Researcher: The target is an acyl-CoA thioesterase from Halobacteriales. Its sequence is: MPVGRNSAVSFEYTTTVEVRYTDIDTYGHVNNATYATYFEEARIDYLHDVVNCGEALLSGSESGTGMVIANLEVDYIQPVQISDSVAVAVRVPRLGEKSFPFEYEVRTEDGVAATGETTVVTYDRDTESSRPIPEDWRDAITKFEGL
The starting binder is: MSELLRKYERVIREARRALFDPDVSDEELEEVAAELAEIIKEYSKEFVEQIRESADDDSEINVEKLELISIILTQLYTYAYLILEKLRRRREQQ

Here is the predicted structure of the unmutated complex.
């Protein structure tokens, strides 16, 4: 048994994000702001495909329910090469009352380049207050993620 | 939806775009930072007003509104820091 066995993280959703030459410095490092972009694109794809929320959940949407990102964490593991095929795996490991985390893995041909986490809080645009996660969102995520 | 919430959602979108754009100008970064500072000021005033109202014995406490404003302010502080850090790095590389 190797020492320091990593926990297996099961991701049922992946999407592809293009890495541009300007995303990467000469040592293959991608900064937090660029990783935030990758996570945002993947999160939008997840919400579209899994939750069927459409544009209603995107920042700047005119729908009655909004989302705000309460934090962002990124852990760098290894460099990203410009010619790599980049996949972003996304999952929701648990649901709170008004919030839930997204977890991410940025994957290349060389393995996992970075991991991350964002926390989403749902709010009502009409009352301008936090609100419980809509039940249809909760149901869809629960079903997809097996929670 | 209030004018303040609409302004917040617009400015956050602009801040994200500026962070993602490698060709963004220093002037645009400075303008976005100024807009973030303005909204921080406005939401800070709203937060203080909510606190003062909750201290009044006959006022209604809206915990859900306080929660949202707190989270919005946290996000705004984070984006303001990232924008200013991007500016700092560019000036050191010149």
């Amino acid at each position: 048994m190797p020492v320091g066995r990593n926990s297996a993280v099961s991701f049922e959703y992946t999407t592809t994000v293009e890495v541009r030459y300007t995303d990467i410095d000469t040592y293959g490092h991608v900064n937090n702001a660029t990783y935030a972009t990758y996570f945002e694109e993947a999160r939008i794809d997840y919400l579209h495909d899994v939750v069927n929320c459409g544009e209603a959940l995107l920042s700047g949407s005119e729908s009655g329910t909004g989302m705000v990102i309460a934090n962002l964490e990124v852990d760098y593991i290894q460099p990203v090469q410009i010619s790599d095929s980049v996949a972003v795996a996304v999952r929701v490991p648990r649901l709170g009352e008004k919030s839930f985390p997204f977890e991410y893995e940025v994957r290349t041909e060389d393995g996992v380049a970075a991991t991350g986490e964002t926390t989403v809080v749902t709010y009502d645009r009409d009352t301008e207050s936090s609100r419980p996660i809509p039940e249809d969102w909760r149901d869809a995520i629960t079903k997809f993620e097996g929670l | 939806m209030s004018e303040l919430l609409r302004k917040y959602e617009r400015v956050i979108r602009e801040a994200r775009r500026a962070l993602f754009d490698p060709d963004v100008s220093d002037e645009e970064l400075e303008e976005v930072a100024a807009e973030l500072a303005e909204i921080i000021k406005e939401y800070s005033k709203e937060f203080v007003e909510q606190i003062r109202e909750s201290a009044d014995d006959d006022s209604e406490i809206n915990v859900e509104k306080l929660e949202l404003i707190s989270i919005i302010l946290t996000q705004l502080y984070t984006y303001a820091y990232l924008i200013l850090e991007k500016l700092r790095r560019r000036r050191e590389q010149q």
Everything said here about structure and binding comes from computational prediction, not from measurement.

Researcher: The first candidate combines two mutations in the binder, phenylalanine 20 to proline and glutamate 67 to alanine. What is the expected affinity change?

Modeller: A decrease is predicted, so the starting design remains the current lead. Binder residue 20 is on the first helix, where Phe20 packs against target Ala36 and Thr37; Pro20 touches Thr34 and Thr37 instead. On the third helix, Glu67 pairs with target Lys98 and hydrogen-bonds to Ser130, and Ala67 makes no steady contact. A new hydrogen bond from binder Lys65 to the backbone of target Thr127 doesn't rescue the design. Alanine's lack of charge and polarity may be part of the cause, but the two mutations can't be separated.

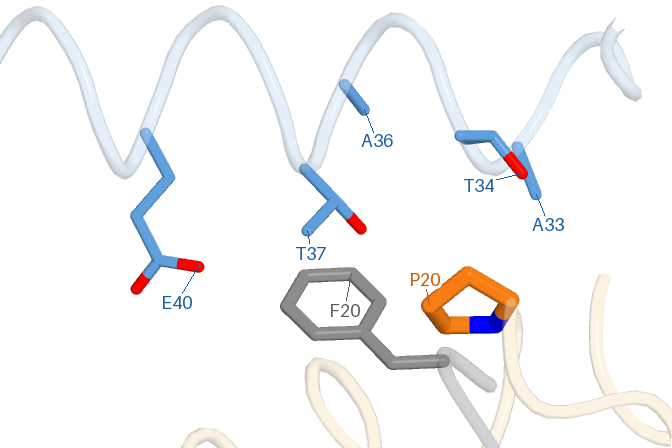
Phenylalanine 20 to proline, with the old side chain in gray, the new one in orange, and target residues including Ala36 and Thr37 in blue. In every panel, a dashed line is a polar contact in that particular model; some don't hold up in repeat predictions, and the text doesn't count them.

Researcher: Now glutamate 64 to aspartate with threonine 78 to glutamine, both on the binder's third helix. Should I expect binding to stay intact, or to change?

Modeller: To change, for the better, according to the predictions. Both mutations are carried forward in the new current lead. Asp64 keeps the salt bridge to target Lys98 and the backbone-to-backbone hydrogen bond with Ser130, though it gives up Glu64's packing on Ser129 and Ser130. Residue 78 had no steady contact as threonine; as glutamine it just grazes target Leu72. These contacts don't really explain the gain.

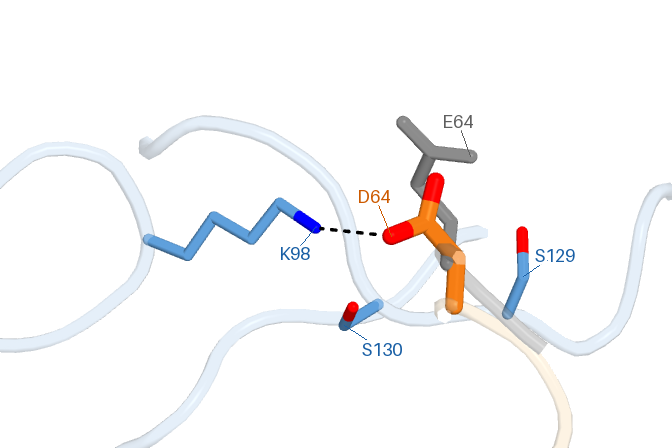
Glutamate 64 to aspartate, beside target residues Lys98, Ser129 and Ser130.

Researcher: The next candidate has leucine 5 to phenylalanine on helix one, plus threonine 74 to phenylalanine and glutamine 75 to glutamate on helix three. How does the trio change binding?

Modeller: It is predicted to erode it, so the current lead stands. Phe5 touches the same target residues as Leu5: Tyr123, Arg125 and Glu128. Phe74 only brushes Ala70, as Thr74 did. Glu75 still packs on Val68 and adds a hydrogen bond to the backbone of Ile69. What disappears is a salt bridge between binder Arg6 and target Glu62, and losing that charge pair may contribute to the decline.

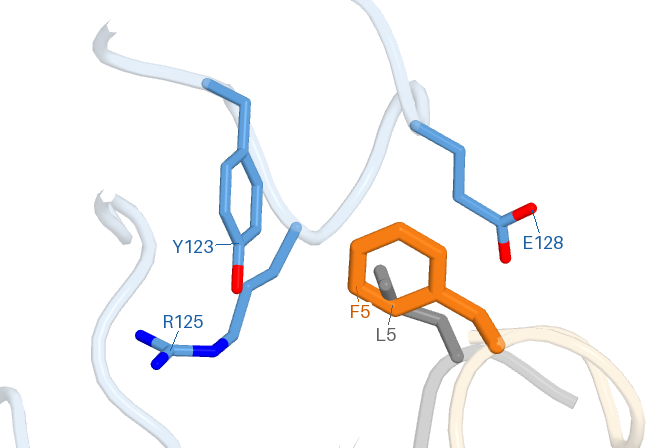
Leucine 5 to phenylalanine, with target residues Tyr123, Arg125 and Glu128.

Researcher: Take glutamate 9 to lysine on helix one, with glutamate 67 to methionine and isoleucine 72 to arginine on helix three. Should this candidate bind the target worse than the current lead?

Modeller: Yes, much worse by prediction, and none of the three is kept. In the lead, Glu9 hydrogen-bonds to target Tyr123 and forms a salt bridge with Arg125; Glu67 reaches Lys98 and Ser130; Ile72 is only at the edge of Val68. The variant's placement on the target is too uncertain for its new contacts to be read. One likely factor is charge: lysine at position 9 would put a positive group where the binder had a negative partner for Arg125.

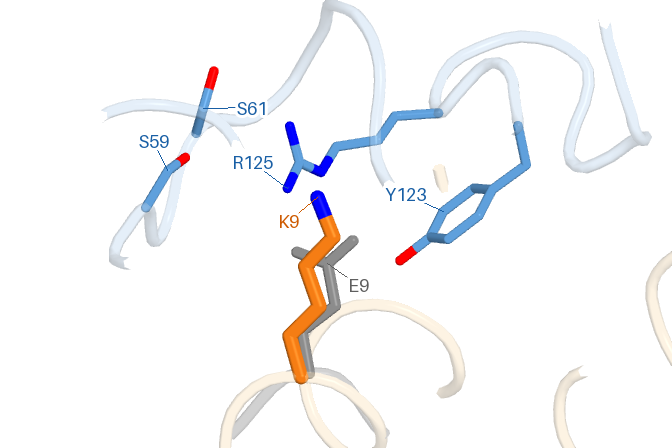
Glutamate 9 to lysine, laid onto the earlier design's pose, near target residues Ser59, Ser61, Tyr123 and Arg125.

Researcher: Suppose we introduce phenylalanine 20 to leucine at the end of helix one, proline 22 to aspartate in the loop after it, and isoleucine 71 to alanine on helix three. What happens to binding?

Modeller: Binding is predicted to increase, and all three mutations join the current lead. Phe20 packed on target Thr37, Glu40 and Glu41; Leu20 keeps only Glu41, while its backbone hydrogen-bonds to target Arg20. Asp22 still packs on Arg20 and adds packing and a hydrogen bond at Thr22. Ala71 continues to touch Val68, Ala70 and Val121, and neighbouring Thr74 now packs on Ala70. Glu67 loses its salt bridge with Lys98, yet the design improves. Aspartate's negative charge near target Arg20 may help, though the trio was changed together.

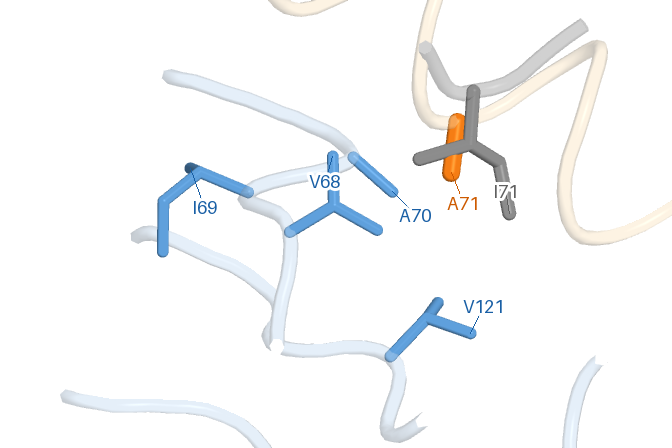
Isoleucine 71 to alanine, against target residues Val68, Ile69, Ala70 and Val121.

Researcher: How would you rate threonine 74 to alanine together with glutamine 78 to serine, both on helix three?

Modeller: Neutral, most likely: the prediction is about level with the current lead, which is left unchanged. Ala74 has less hold on target Ala70 than Thr74, and Ser78 loses Gln78's contact with Leu72. Elsewhere, binder Leu20 gains Thr37 and Gln75 gains Ile69. Those small gains may offset the losses from the shorter side chains.

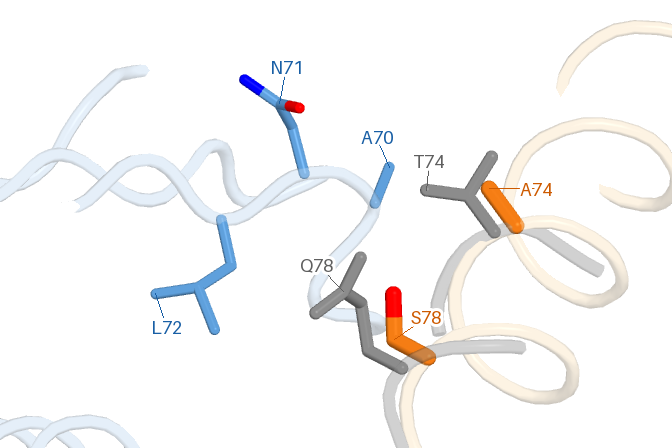
Threonine 74 to alanine and glutamine 78 to serine, near target residues Ala70, Asn71 and Leu72.

Researcher: What affinity change is expected for leucine 5 to proline, aspartate 22 to arginine and glutamate 67 to glutamine?

Modeller: A large decrease is predicted, so the current lead keeps Leu5, Asp22 and Glu67. Pro5 retains contact with target Glu128 but loses Tyr123 and Arg125. Arg22 still hydrogen-bonds to Thr22 and gains a salt bridge with target Asp23, but it also sits close to Arg20, a like charge. Gln67 keeps its hydrogen bond to Ser130. The salt bridge from binder Arg6 to target Glu62 is gone too. The shrunken nonpolar contact at position 5 is a plausible contributor, not a proven one.

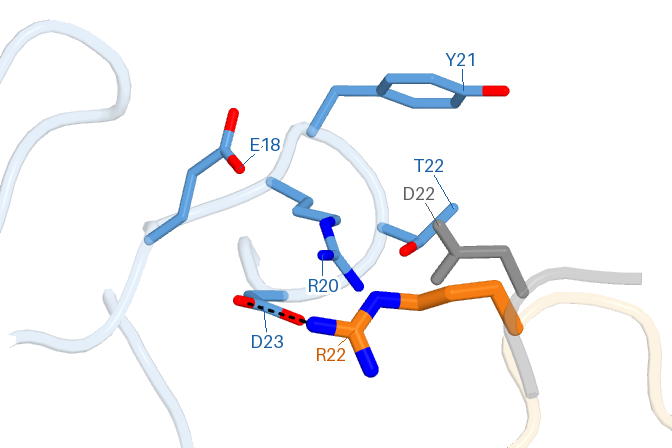
Aspartate 22 to arginine, among target residues Glu18, Arg20, Tyr21, Thr22 and Asp23.

Researcher: Consider glutamine 75 to glutamate and glutamine 78 to leucine on helix three. Does binding stay intact, or change?

Modeller: It changes for the better in the predictions, and both mutations enter the current lead. Glu75 packs on target Val68 and Ile69 and hydrogen-bonds to the backbone of Ile69, where Gln75 packed only on Val68. Leu78 stays against Leu72, as Gln78 did, and binder Arg89 gains a hydrogen bond to target Asn31. A nonpolar leucine facing a nonpolar leucine is a reasonable match, but the pair shares the credit.

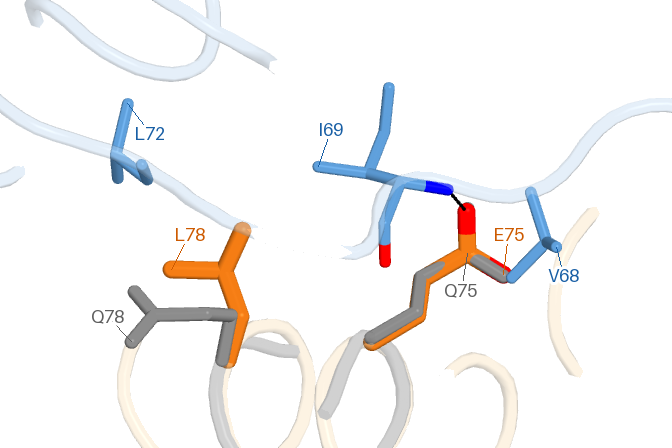
Glutamine 75 to glutamate and glutamine 78 to leucine, facing target residues Val68, Ile69 and Leu72.

Researcher: Explain briefly how glutamate 9 to leucine, alanine 71 to serine and glutamate 75 to tyrosine change binding.

Modeller: Together they are predicted to weaken it, and the current lead is retained. On helix one, Leu9 merely skims target Ser61, Tyr123 and Arg125, replacing Glu9's hydrogen bond to Tyr123 and salt bridge to Arg125. On helix three, Ser71 keeps Ala71's contacts with Val68 and Ala70. Tyr75 still packs on Val68 and Ile69 but trades the hydrogen bond to Ile69's backbone for one to target Glu40. Leucine cannot pair with Arg125 through charge, which may be one reason for the loss.

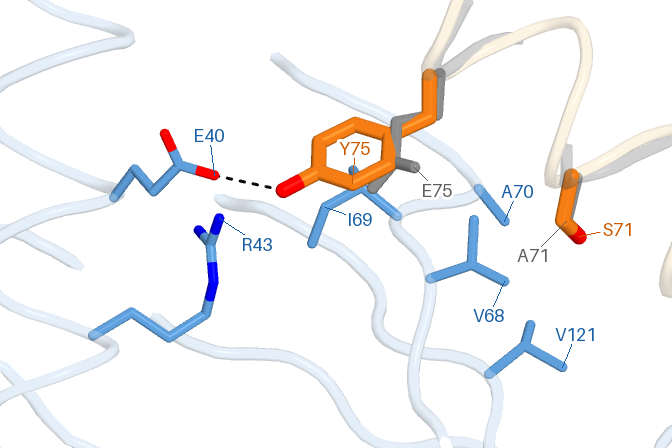
Alanine 71 to serine and glutamate 75 to tyrosine, with target residues including Glu40, Val68, Ile69 and Ala70.

Researcher: Should methionine 1 to phenylalanine, in the opening loop, with glutamate 85 to glutamine, late in helix three, bind worse than the current lead?

Modeller: Yes, worse by prediction, so neither is adopted. Phe1 packs on target Arg125 just as Met1 did. At position 85, Glu85's hydrogen bond to target Asn31 disappears and Gln85 has only a faint contact with Ala33. Binder Arg89 also loses its hydrogen bond to Asn31. That lost polar contact may matter, but the contacts can't divide the blame.

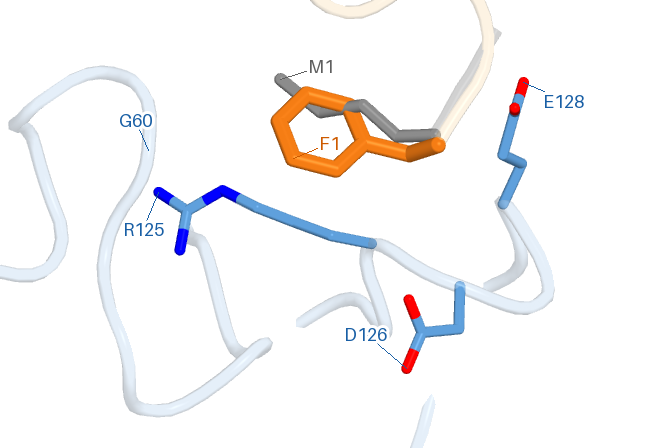
Methionine 1 to phenylalanine, near target residues Gly60, Arg125, Asp126 and Glu128.

Researcher: Suppose glutamate 85 to glutamine is paired with leucine 5 to glutamine instead. What happens to binding?

Modeller: Binding is predicted to fall sharply, and the current lead is unchanged. Gln5 packs only on target Glu128, whereas Leu5 also covers Tyr123 and Arg125. Gln85 still packs on Ala33 but lacks Glu85's hydrogen bond to Asn31. Swapping a nonpolar side chain for a polar one at position 5 probably contributes, though position 85 changed as well.

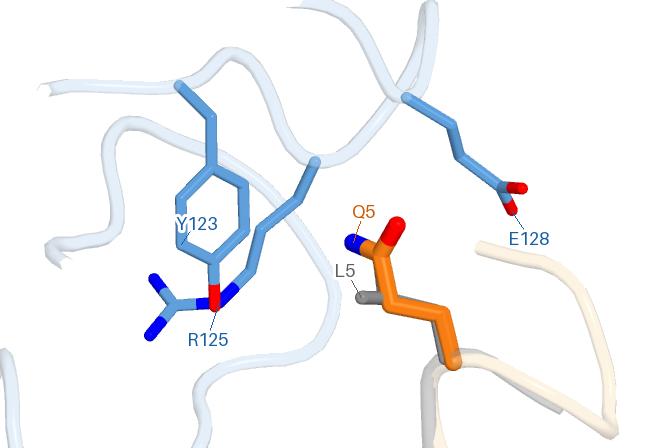
Leucine 5 to glutamine, beside target residues Tyr123, Arg125 and Glu128.

Researcher: Rate leucine 5 to arginine on helix one with leucine 82 to phenylalanine on helix three.

Modeller: Harmful, most likely, and by a wide margin in the predictions; both are left out of the current lead. Arg5 forms a salt bridge with target Glu128 and hydrogen-bonds to the backbone of Arg125, but it loses Tyr123 and crowds Arg125 with a like charge. Phe82 actually touches more of the target: Asn32 and Leu72 besides Leu82's partners, Ala33 and Ala36. The positive charge beside Arg125 is a likely problem, though Phe82 can't be cleared of blame.

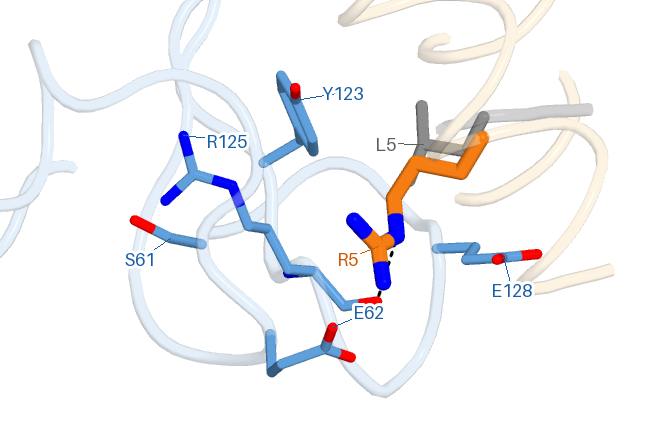
Leucine 5 to arginine, near target residues Ser61, Glu62, Tyr123, Arg125 and Glu128.

Researcher: And the expected affinity change for glutamate 9 to tryptophan with glutamate 75 to tryptophan?

Modeller: A large decrease is predicted, so both glutamates stay in the current lead. Trp9 keeps a hydrogen bond to target Tyr123 and reaches Val68, but the salt bridge to Arg125 is lost. Trp75 packs on Ile69 alone, without Glu75's contact with Val68 or its hydrogen bond to Ile69's backbone. Binder Met1 and Leu5 also come away from Arg125. Losing negative charge opposite Arg125 may be part of the explanation.

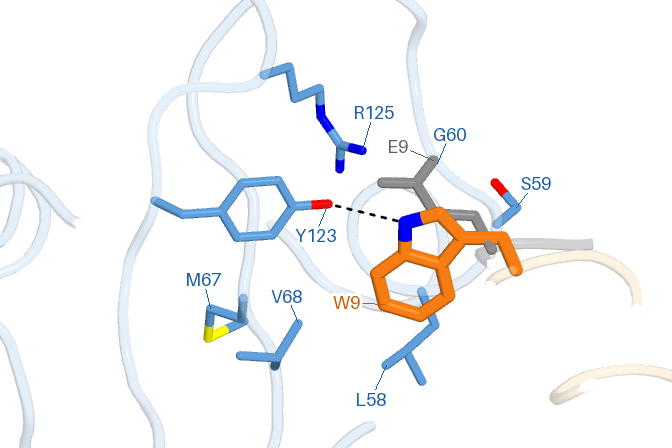
Glutamate 9 to tryptophan, with target residues including Ser59, Val68, Tyr123 and Arg125.

Researcher: Back on helix three, should threonine 74 to phenylalanine and tyrosine 79 to arginine leave binding intact, or change it?

Modeller: Change it, for the better, by prediction. Both become part of the current lead. Thr74 packed only on target Ala70; Phe74 spreads across Ile69, Ala70, Asn71 and Leu72. Arg79 replaces Tyr79's hydrogen bond to target Glu40 with a salt bridge, despite lying near the like-charged Arg43. The larger aromatic contact and the opposite-charge pair may both help, but neither is tested alone.

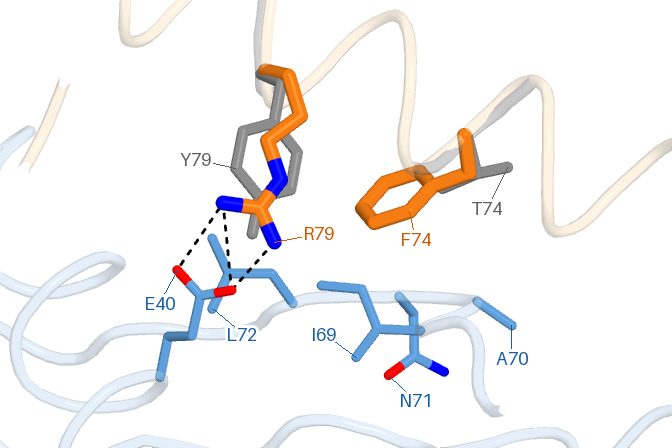
Threonine 74 to phenylalanine and tyrosine 79 to arginine, near target residues Glu40, Ile69, Ala70, Asn71 and Leu72.

Researcher: How do methionine 1 to serine and leucine 5 to phenylalanine change binding?

Modeller: They are predicted to reduce it, so the current lead holds. Ser1 packs on target Glu128 rather than Arg125. Phe5 keeps all three of Leu5's partners, Tyr123, Arg125 and Glu128. However, binder Arg6 loses its salt bridge with Glu62, Asp22 its hydrogen bond to Thr22's backbone, and Glu75 its hydrogen bond to Ile69's backbone. Those scattered polar losses may outweigh the preserved packing.

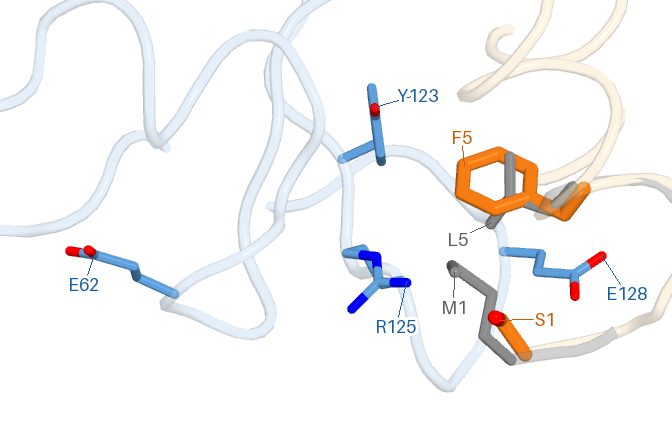
Leucine 5 to phenylalanine and methionine 1 to serine, with target residues Glu62, Tyr123, Arg125 and Glu128.

Researcher: Which design is the overall best, then?

Modeller: The lead that gained Phe74 and Arg79. It is predicted to bind far better than the starting design, and its modelled interface is confident. Its sequence is: MSELLRKYERVIREARRALLDDDVSDEELEEVAAELAEIIKEYSKEFVEQIRESADDDSEINVDKLELISAILFELYLRAYLILEKLRRRREQQ

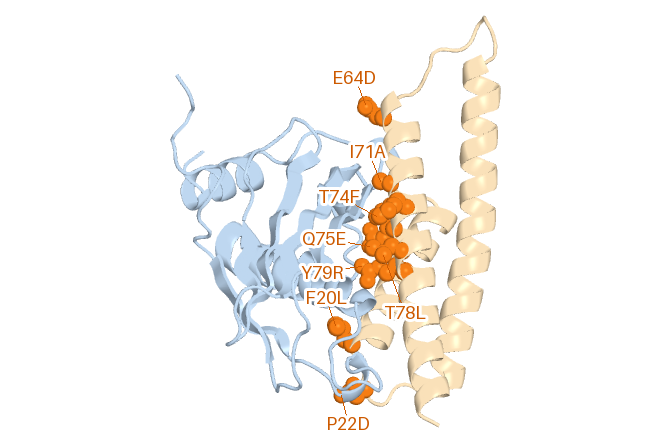
The whole final complex, with the target in pale blue, the binder in pale orange, and side chains that differ from the start as orange spheres.

Researcher: What does this target seem to want from a binder?

Modeller: On helix one, the predictions favor leucine at position 5, against target Tyr123, Arg125 and Glu128. Phenylalanine, proline, glutamine and arginine there all appear in weaker candidates, always with other mutations. They also favor glutamate at 9, facing Tyr123 and Arg125; lysine, leucine and tryptophan all accompany losses. Avoid adding positive charge beside Arg125.

Where helix one ends, leucine 20 and aspartate 22 belong to an improved trio, while arginine at 22 appears in a much weaker one. An acidic residue near target Arg20 looks the safer choice.

Researcher: And helix three?

Modeller: Aspartate 64 suits Lys98 and Ser130. Keeping glutamate 67 is prudent, since every replacement accompanies a loss, although its salt bridge to Lys98 proves dispensable. Small alanine 71 is compatible with the Val68 and Ala70 surface. Phenylalanine 74 and leucine 78 offer nonpolar contact around Leu72, but phenylalanine 74 also features in a weaker trio, so its value may depend on its surroundings. Glutamate 75 is similarly mixed at first, yet tyrosine and tryptophan there both come with losses. Arginine 79 can pair with Glu40, and glutamate 85 is worth keeping near Ala33 and Asn31.

Overall, the predictions favor a nonpolar core with well-matched charges around it. More contact alone is not a reliable guide, and because mutations came in groups, these remain preferences rather than proven single-residue effects.